# Substitutions in a minibinder against sirohydrochlorin cobaltochelatase

The target was sirohydrochlorin cobaltochelatase from Brachymonas denitrificans, although the sequence used may represent only one domain. Its site was a largely hydrophobic surface formed by helices near both ends of the chain and by adjoining loops.

Target sequence: MTEMDGALLVAHGSRDPAWSQPFEAVAQLLKAGRPGLAVELGFVEIQEPKCLAAGDALARQGCRHVLVIPMFLGAGHHVRVDMAKLLEQLSANWRGVEWRLAPAIGEMPAFHQAVAGVLNEALRTRLDV

The binder was a 75-residue minibinder with three helices.

Starting sequence: SVLRDVAEFFREALRAYREAKGDKEKAIRALGELSRELVKRQLSAGGLSEEDLINLAAGVLFAPFYIYQLLEADQ

Modelled complex:
């Protein structure tokens, strides 16, 4: 049984504090769909909390099976290396927790389908861009 | 439908980007507010299926990814 009890959302940070708001909105959607799931958002750089601190918070909440979700459009070699390092660090800090890496959100078919749906709706009503 | 609401959200985000005229902070703030308001409205209405939640999440994330690239290109 591999049911996840925690989710770690990983995003790039920005000097502009409002940058986090779309990712926080997604966290709210995830919690609404899975009310028992612990969800934390962590940033690679600039903004707080950083990814390790956010992962630590999930472990301290008692999570045993955490899905790590890179909130990026793509996961090239550089991103994959960075995520692997993060998982190694979290696993070393919390030997009782299983950390599993999901595909980057932008590589998921559901994301592609949603984007295509949005664009199709915009074409039907003509974007004023 | 959820996809229709997301398309309107994207339209509003692009309009806010254009109105910001290269002001990155203003564009990012508007995008954040629009994202929060869309999600709040959808959750308050209730009745969201798992597919609806996925479409909302993907749609909400697409706008910042796209707008951010536009702002970077303006630099």

All structures and effects described here were computed, and none was measured experimentally. Each mutant was built on, and compared with, the best design up to that point, called the template. Substitutions always refer to the binder.

## F62A

Binder F62, which rested against target V115 from helix 3, was replaced with alanine. The substitution was predicted to leave binding essentially unchanged, and the template was kept. A62 only grazed V115, while binder R4 gained a salt bridge to target E121 and some other contacts were lost. The aromatic ring appeared dispensable.

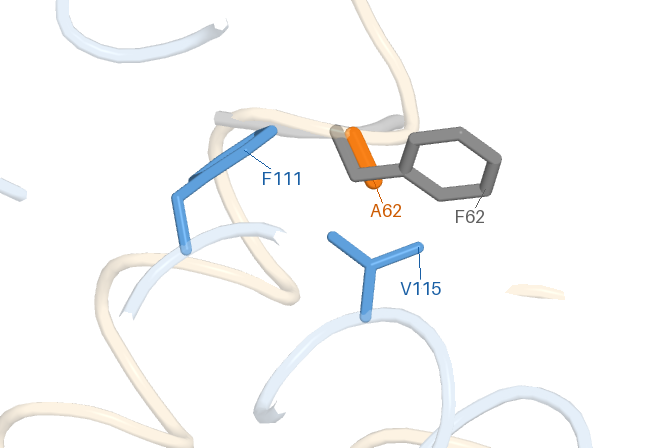
F62A beside target F111 and V115, with the old side chain in gray, the new one in orange and target residues in blue. Each close-up shows one of several predicted models, with close polar atoms joined by dashes; the text counts only contacts that most of the models share.

## L31Q and V60I

L31Q changed a helix 2 leucine lying on target P22, and V60I enlarged a helix 3 valine touching target P22 and V26. The mutant's predicted affinity was maintained, and it was not adopted. Q31 made no consistent contact, whereas I60 kept the valine's partners and added target A25. Either both substitutions were tolerated or their effects offset each other.

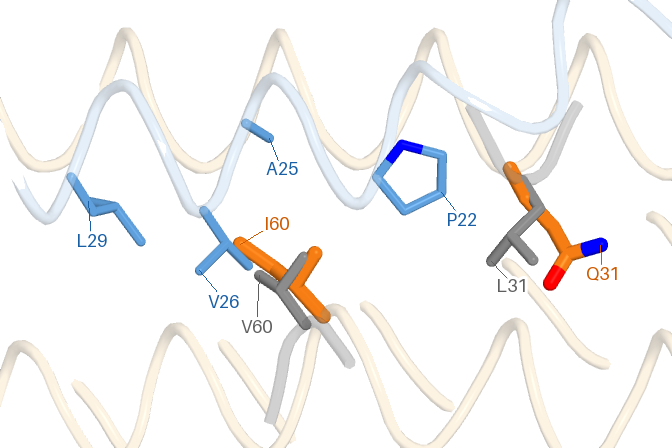
V60I and L31Q with target P22, A25, V26 and L29.

## R18W and I28Q

R18W was combined with I28Q. Binder R18 had hydrogen-bonded to the backbone of target D128, and I28 had lain against target D16, A18 and W19. In the computed comparison, the pair underperformed the template. W18 met target V129, and Q28 hydrogen-bonded to target S14 but kept only W19 of its former partners. Binder R11 also lost its hydrogen bond to target T125. Poorer packing at 28 or the lost helix 1 bonds could each have contributed.

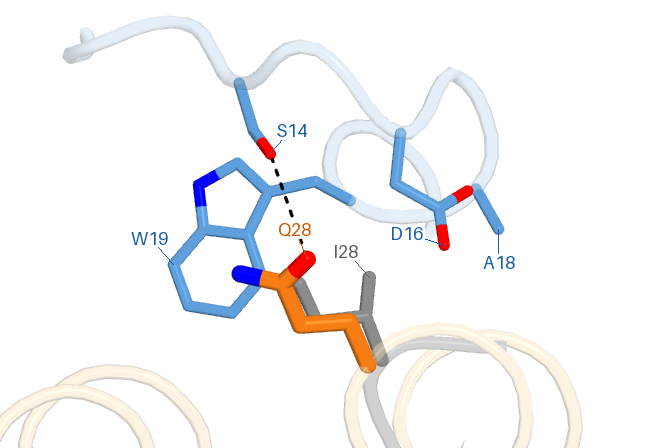
I28Q with target S14, D16, A18 and W19.

## R11A and L56Q

R11A removed a side chain hydrogen-bonded to target T125, and L56Q replaced a leucine in contact with target L29. Together they were predicted to reduce binding sharply. No reliable bound arrangement emerged, so new contacts could not be assigned. The missing hydrogen bond and a polar amide beside L29 were both plausible causes.

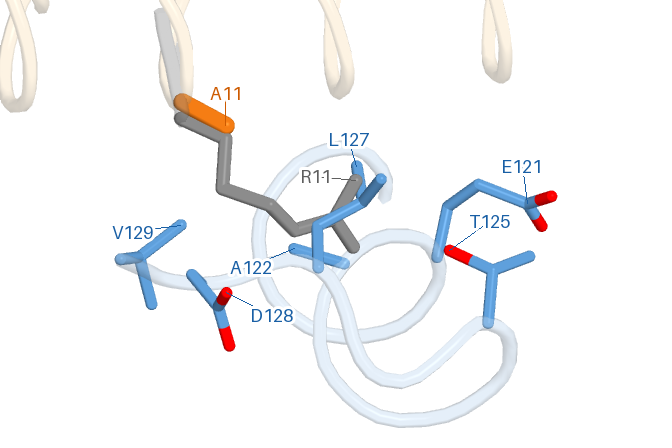
R11A near target E121, A122, T125 and L127.

## S35A and R36E

S35A and R36E altered adjacent residues of helix 2, where S35 sat against target P22 and R36 skimmed target Q21. Predicted affinity decreased. Both new residues touched the target only lightly. Binder I54 gained target A110, but binder V60 lost target V26, and binder F65 lost target F72 and F111. This suggested a shift in the seating of helix 3, which could not be traced to either substitution alone.

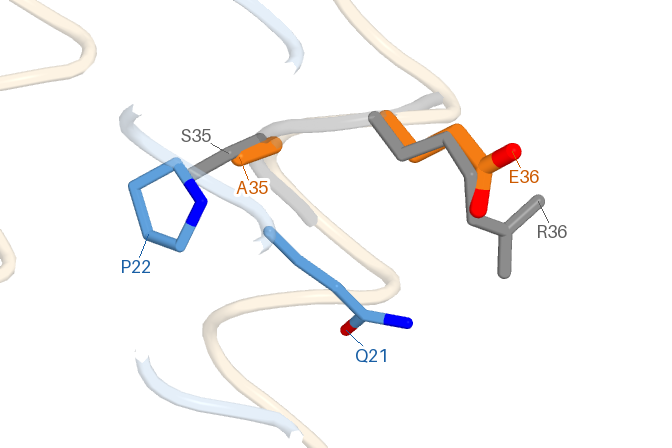
S35A and R36E beside target Q21 and P22.

## N55T

Binder N55, in marginal contact with target A114, was changed to threonine. The mutant outperformed the template in predicted binding and replaced it. T55 merely brushed target A114 and V118, so the contacts did not explain the gain. A less polar side chain may have been easier to accommodate beside these nonpolar residues.

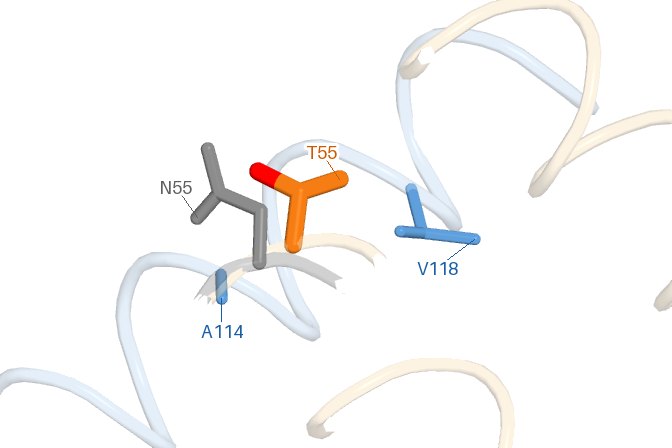
N55T beside target A114 and V118.

## L3N and G32L

On the template carrying N55T, L3N replaced a leucine spanning target G117, V118 and E121, and G32L added a side chain where glycine had just reached target Q21 and P22. The prediction was a large reduction in binding, and the complex could not be modelled with confidence. Asparagine may have weakened the hydrophobic contact of helix 1, or leucine may have crowded the approach of helix 2.

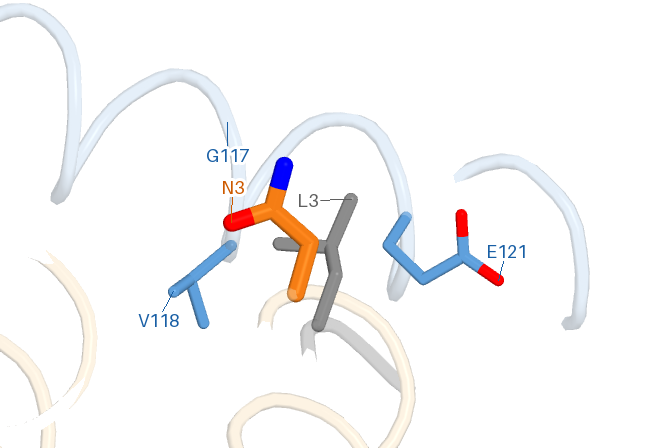
L3N with target G117, V118 and E121.

## F10W and E33R

F10W enlarged a ring resting on target L119, and E33R reversed the charge of a residue whose backbone hydrogen-bonded to target Q21. Predicted affinity increased greatly, and both substitutions were carried forward. W10 covered target V115 and V118 as well as L119. R33 scarcely reached Q21, which binder R36 now contacted, while binder A7 and A58 lost target E121 and A114, respectively. Broader hydrophobic coverage by the indole was a plausible explanation, but neither substitution was tested alone.

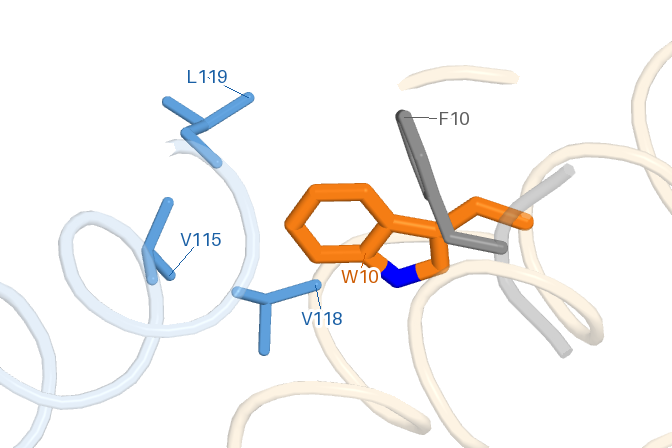
F10W with target V115, V118 and L119.

## I28Q

I28Q was next made by itself, in a template where the isoleucine still contacted target D16, A18 and W19. Its computed binding fell far below that of the template. Q28 retained only D16, and despite some gains elsewhere, binder W10 lost target V115 and binder S35 lost target P22. In agreement with the earlier double mutant, the surface of A18 and W19 seemed to need a hydrophobic partner.

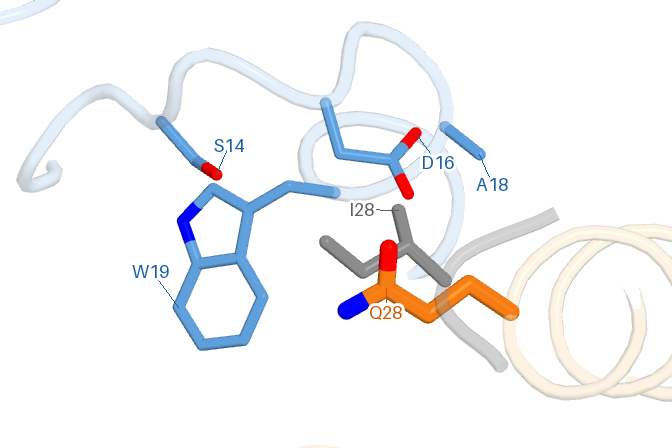
The single substitution I28Q beside target S14, D16, A18 and W19.

## R11K and L61Y

R11K was paired with L61Y. Binder R11 now only grazed target A122, whereas L61 was nestled among target F23, V26, M71 and I105. The pair was predicted to impair binding severely and gave no dependable model of the complex. Because lysine preserved the charge at 11, the likelier cause was a bulky, hydroxyl-bearing ring in a pocket suited to leucine, although this was not isolated.

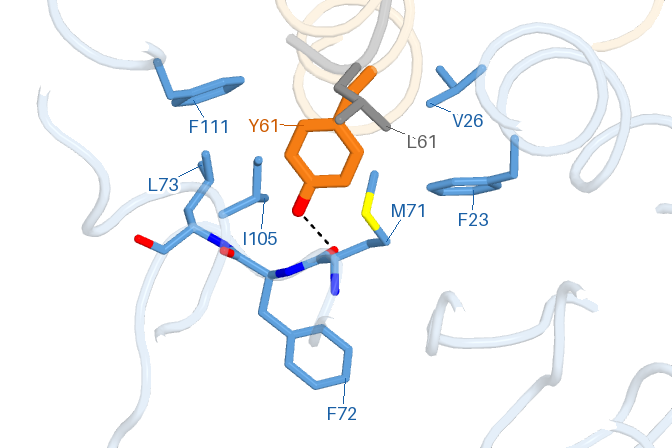
L61Y among target F23, V26, M71, I105 and F111.

## V60F

Binder V60, which lay on target P22 and V26, was changed to phenylalanine. Expected affinity dropped steeply, and the binder could not be placed reliably. Since isoleucine had been accommodated here alongside L31Q, the space against the target helix probably admitted an extra carbon but not an aromatic ring.

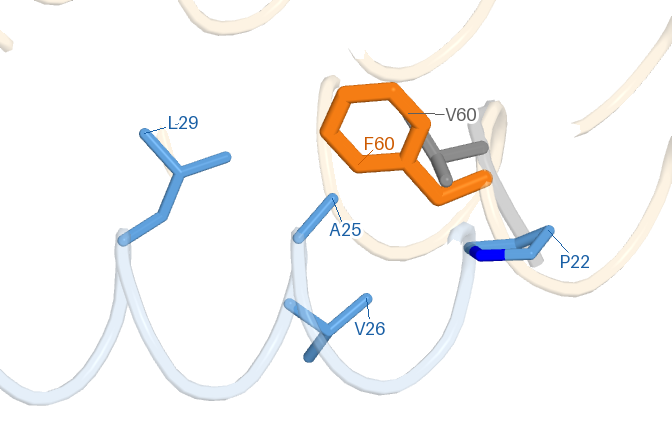
V60F with target P22, A25, V26 and L29.

## E25A and Y68F

E25A removed a negative charge close to the likewise negative target D16, and Y68F removed the hydroxyl from a ring touching target W19. The mutant matched the template in predicted binding and was not retained. A25 hardly contacted D16, and F68 stayed on W19. Unless the effects cancelled, neither the repulsion nor the hydroxyl appeared to matter much.

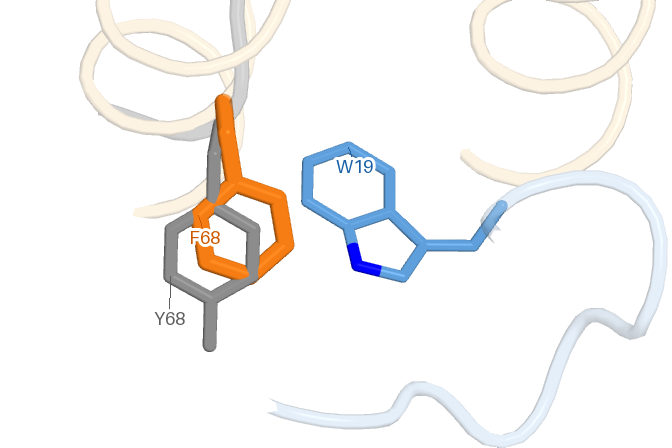
Y68F beside target W19.

## F62V and P64A

F62V and P64A both fell in helix 3, where F62 now contacted target F111 and P64 contacted target W19 and P22. They were predicted to enhance binding, and the mutant became the template. V62 reached both F111 and target V115, and A64 preserved the proline's contacts. Binder A57 gained target V26, although binder W10 lost V115 and binder F65 lost F111. Alanine, which has the backbone amide hydrogen that proline lacks, may have regularized the helix, or valine may have fitted better. The two contributions were not separated.

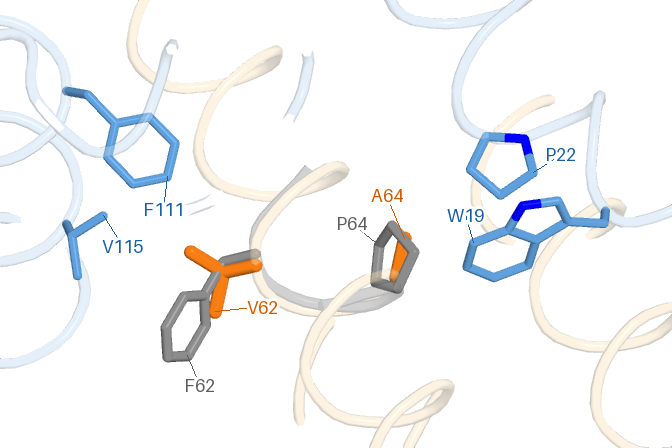
P64A and F62V with target W19, P22, F111 and V115.

## R29Q and V39R

R29Q altered a residue at the fringe of target A18 and Q21, and V39R replaced a valine seated on target A25 and L29. Predicted affinity decreased greatly, with no trustworthy binding mode. A long, charged side chain on that nonpolar patch was the more probable cause, though a role for R29Q could not be excluded.

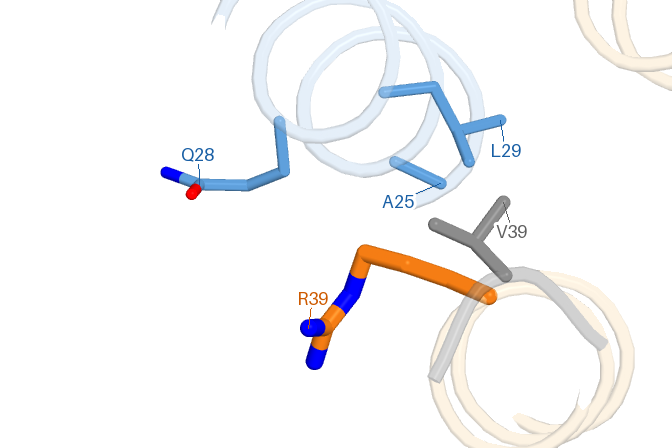
V39R with target A25, Q28 and L29.

## T55V

T55V exchanged a hydroxyl for a methyl group in the threonine that brushed target A114 and V118. Computed binding was level with the template, so threonine stayed. V55 made firmer contact with A114, while binder V62 lost target V115. The earlier benefit of threonine therefore probably owed more to its compact, branched shape or the removal of asparagine than to its hydroxyl.

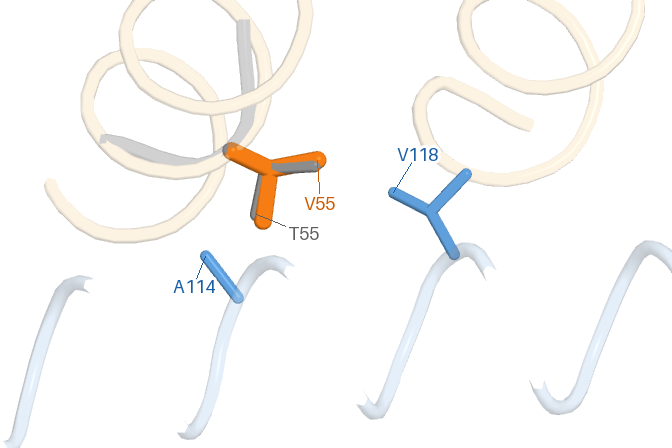
T55V beside target A114 and V118.

## A57K and L61K

A57K and L61K placed lysines where A57 had touched target V26 and L61 had contacted target F23, V26, M71, I105 and F111. A large loss of binding was predicted, and the binder's position was left uncertain. Burying charges without acidic partners is costly, which likely explained the result, although either lysine might have sufficed.

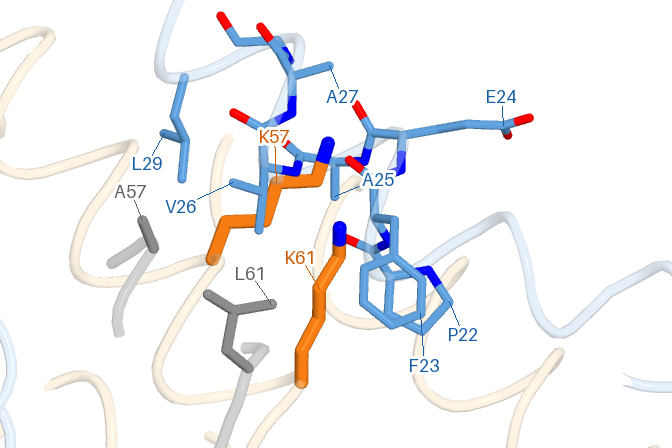
L61K and A57K, laid onto the template's pose, near target F23, V26 and L29.

## L31F

Binder L31, in contact with target P22, was replaced with phenylalanine. Modelled affinity was maintained, and the template was unchanged. F31 added target W19, but binder A64 lost that contact, and binder L43 and A57 lost target A32 and V26, respectively. Taken with the mutant containing L31Q, this suggested a permissive position.

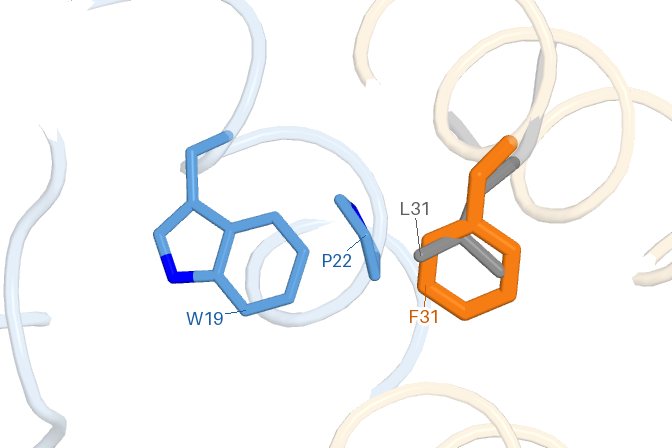
L31F with target W19 and P22.

## A58L

A58L enlarged a helix 3 alanine that faced target F111. The mutant underperformed the template in predicted binding. L58 reached target I105 and A114 in addition to F111, and binder R11 gained target L127. However, binder L53, I54 and L61 lost target L29, A110 and F111, respectively. The leucine apparently gained its contacts by displacing its neighbours.

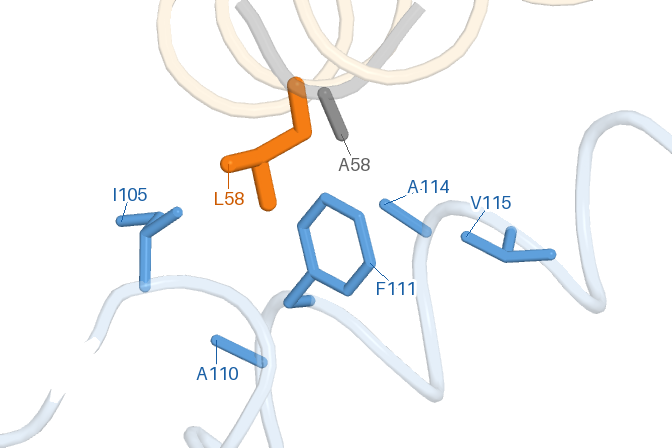
A58L among target I105, A110, F111, A114 and V115.

## Final design: F10W, E33R, N55T, F62V and P64A

The best design carried these five substitutions. It was predicted to bind far better than the starting design, and its interface was modelled with confidence.

Final sequence: SVLRDVAEFWREALRAYREAKGDKEKAIRALGRLSRELVKRQLSAGGLSEEDLITLAAGVLVAAFYIYQLLEADQ

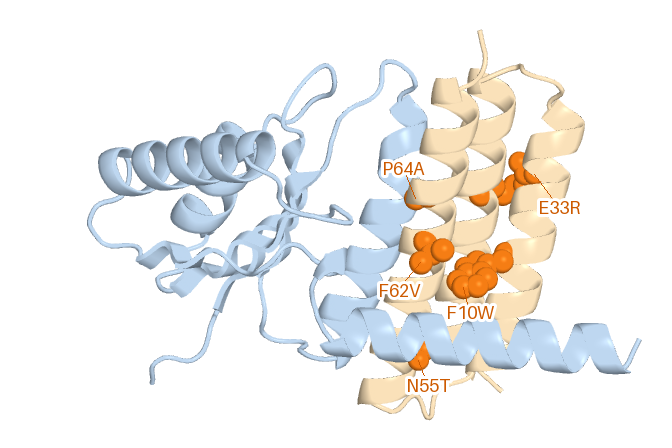
The final complex, with the target in pale blue, the binder in pale orange and side chains that differ from the start as orange spheres.

The predictions favored a hydrophobic interface centred on binder helix 3. Leucine at 61 occupied the pocket of target F23, V26, M71, I105 and F111, and the neighbouring F65, which was never varied, covered target M71 to L73. Around them, compact side chains were preferred: alanine at 58, valine or isoleucine at 60, threonine or valine at 55, and valine at 62 together with alanine at 64. On the flanking helices, the favored designs had isoleucine at 28 against target A18 and W19, and tryptophan at 10, introduced with arginine at 33, against target V118 and L119. Binder positions 25, 31 and 68 appeared tolerant of the changes tried.

The predictions most clearly disfavored added bulk at 58, an aromatic ring at 60 and glutamine at 28. Evidence from double mutants alone also argued for keeping binder positions 3, 39, 56, 57 and 61 aliphatic, and for caution in changing R11, R18, G32, S35 or R36. Overall, the computed preference was for nonpolar side chains sized to the available space, so that a local gain did not come at the expense of the surrounding contacts.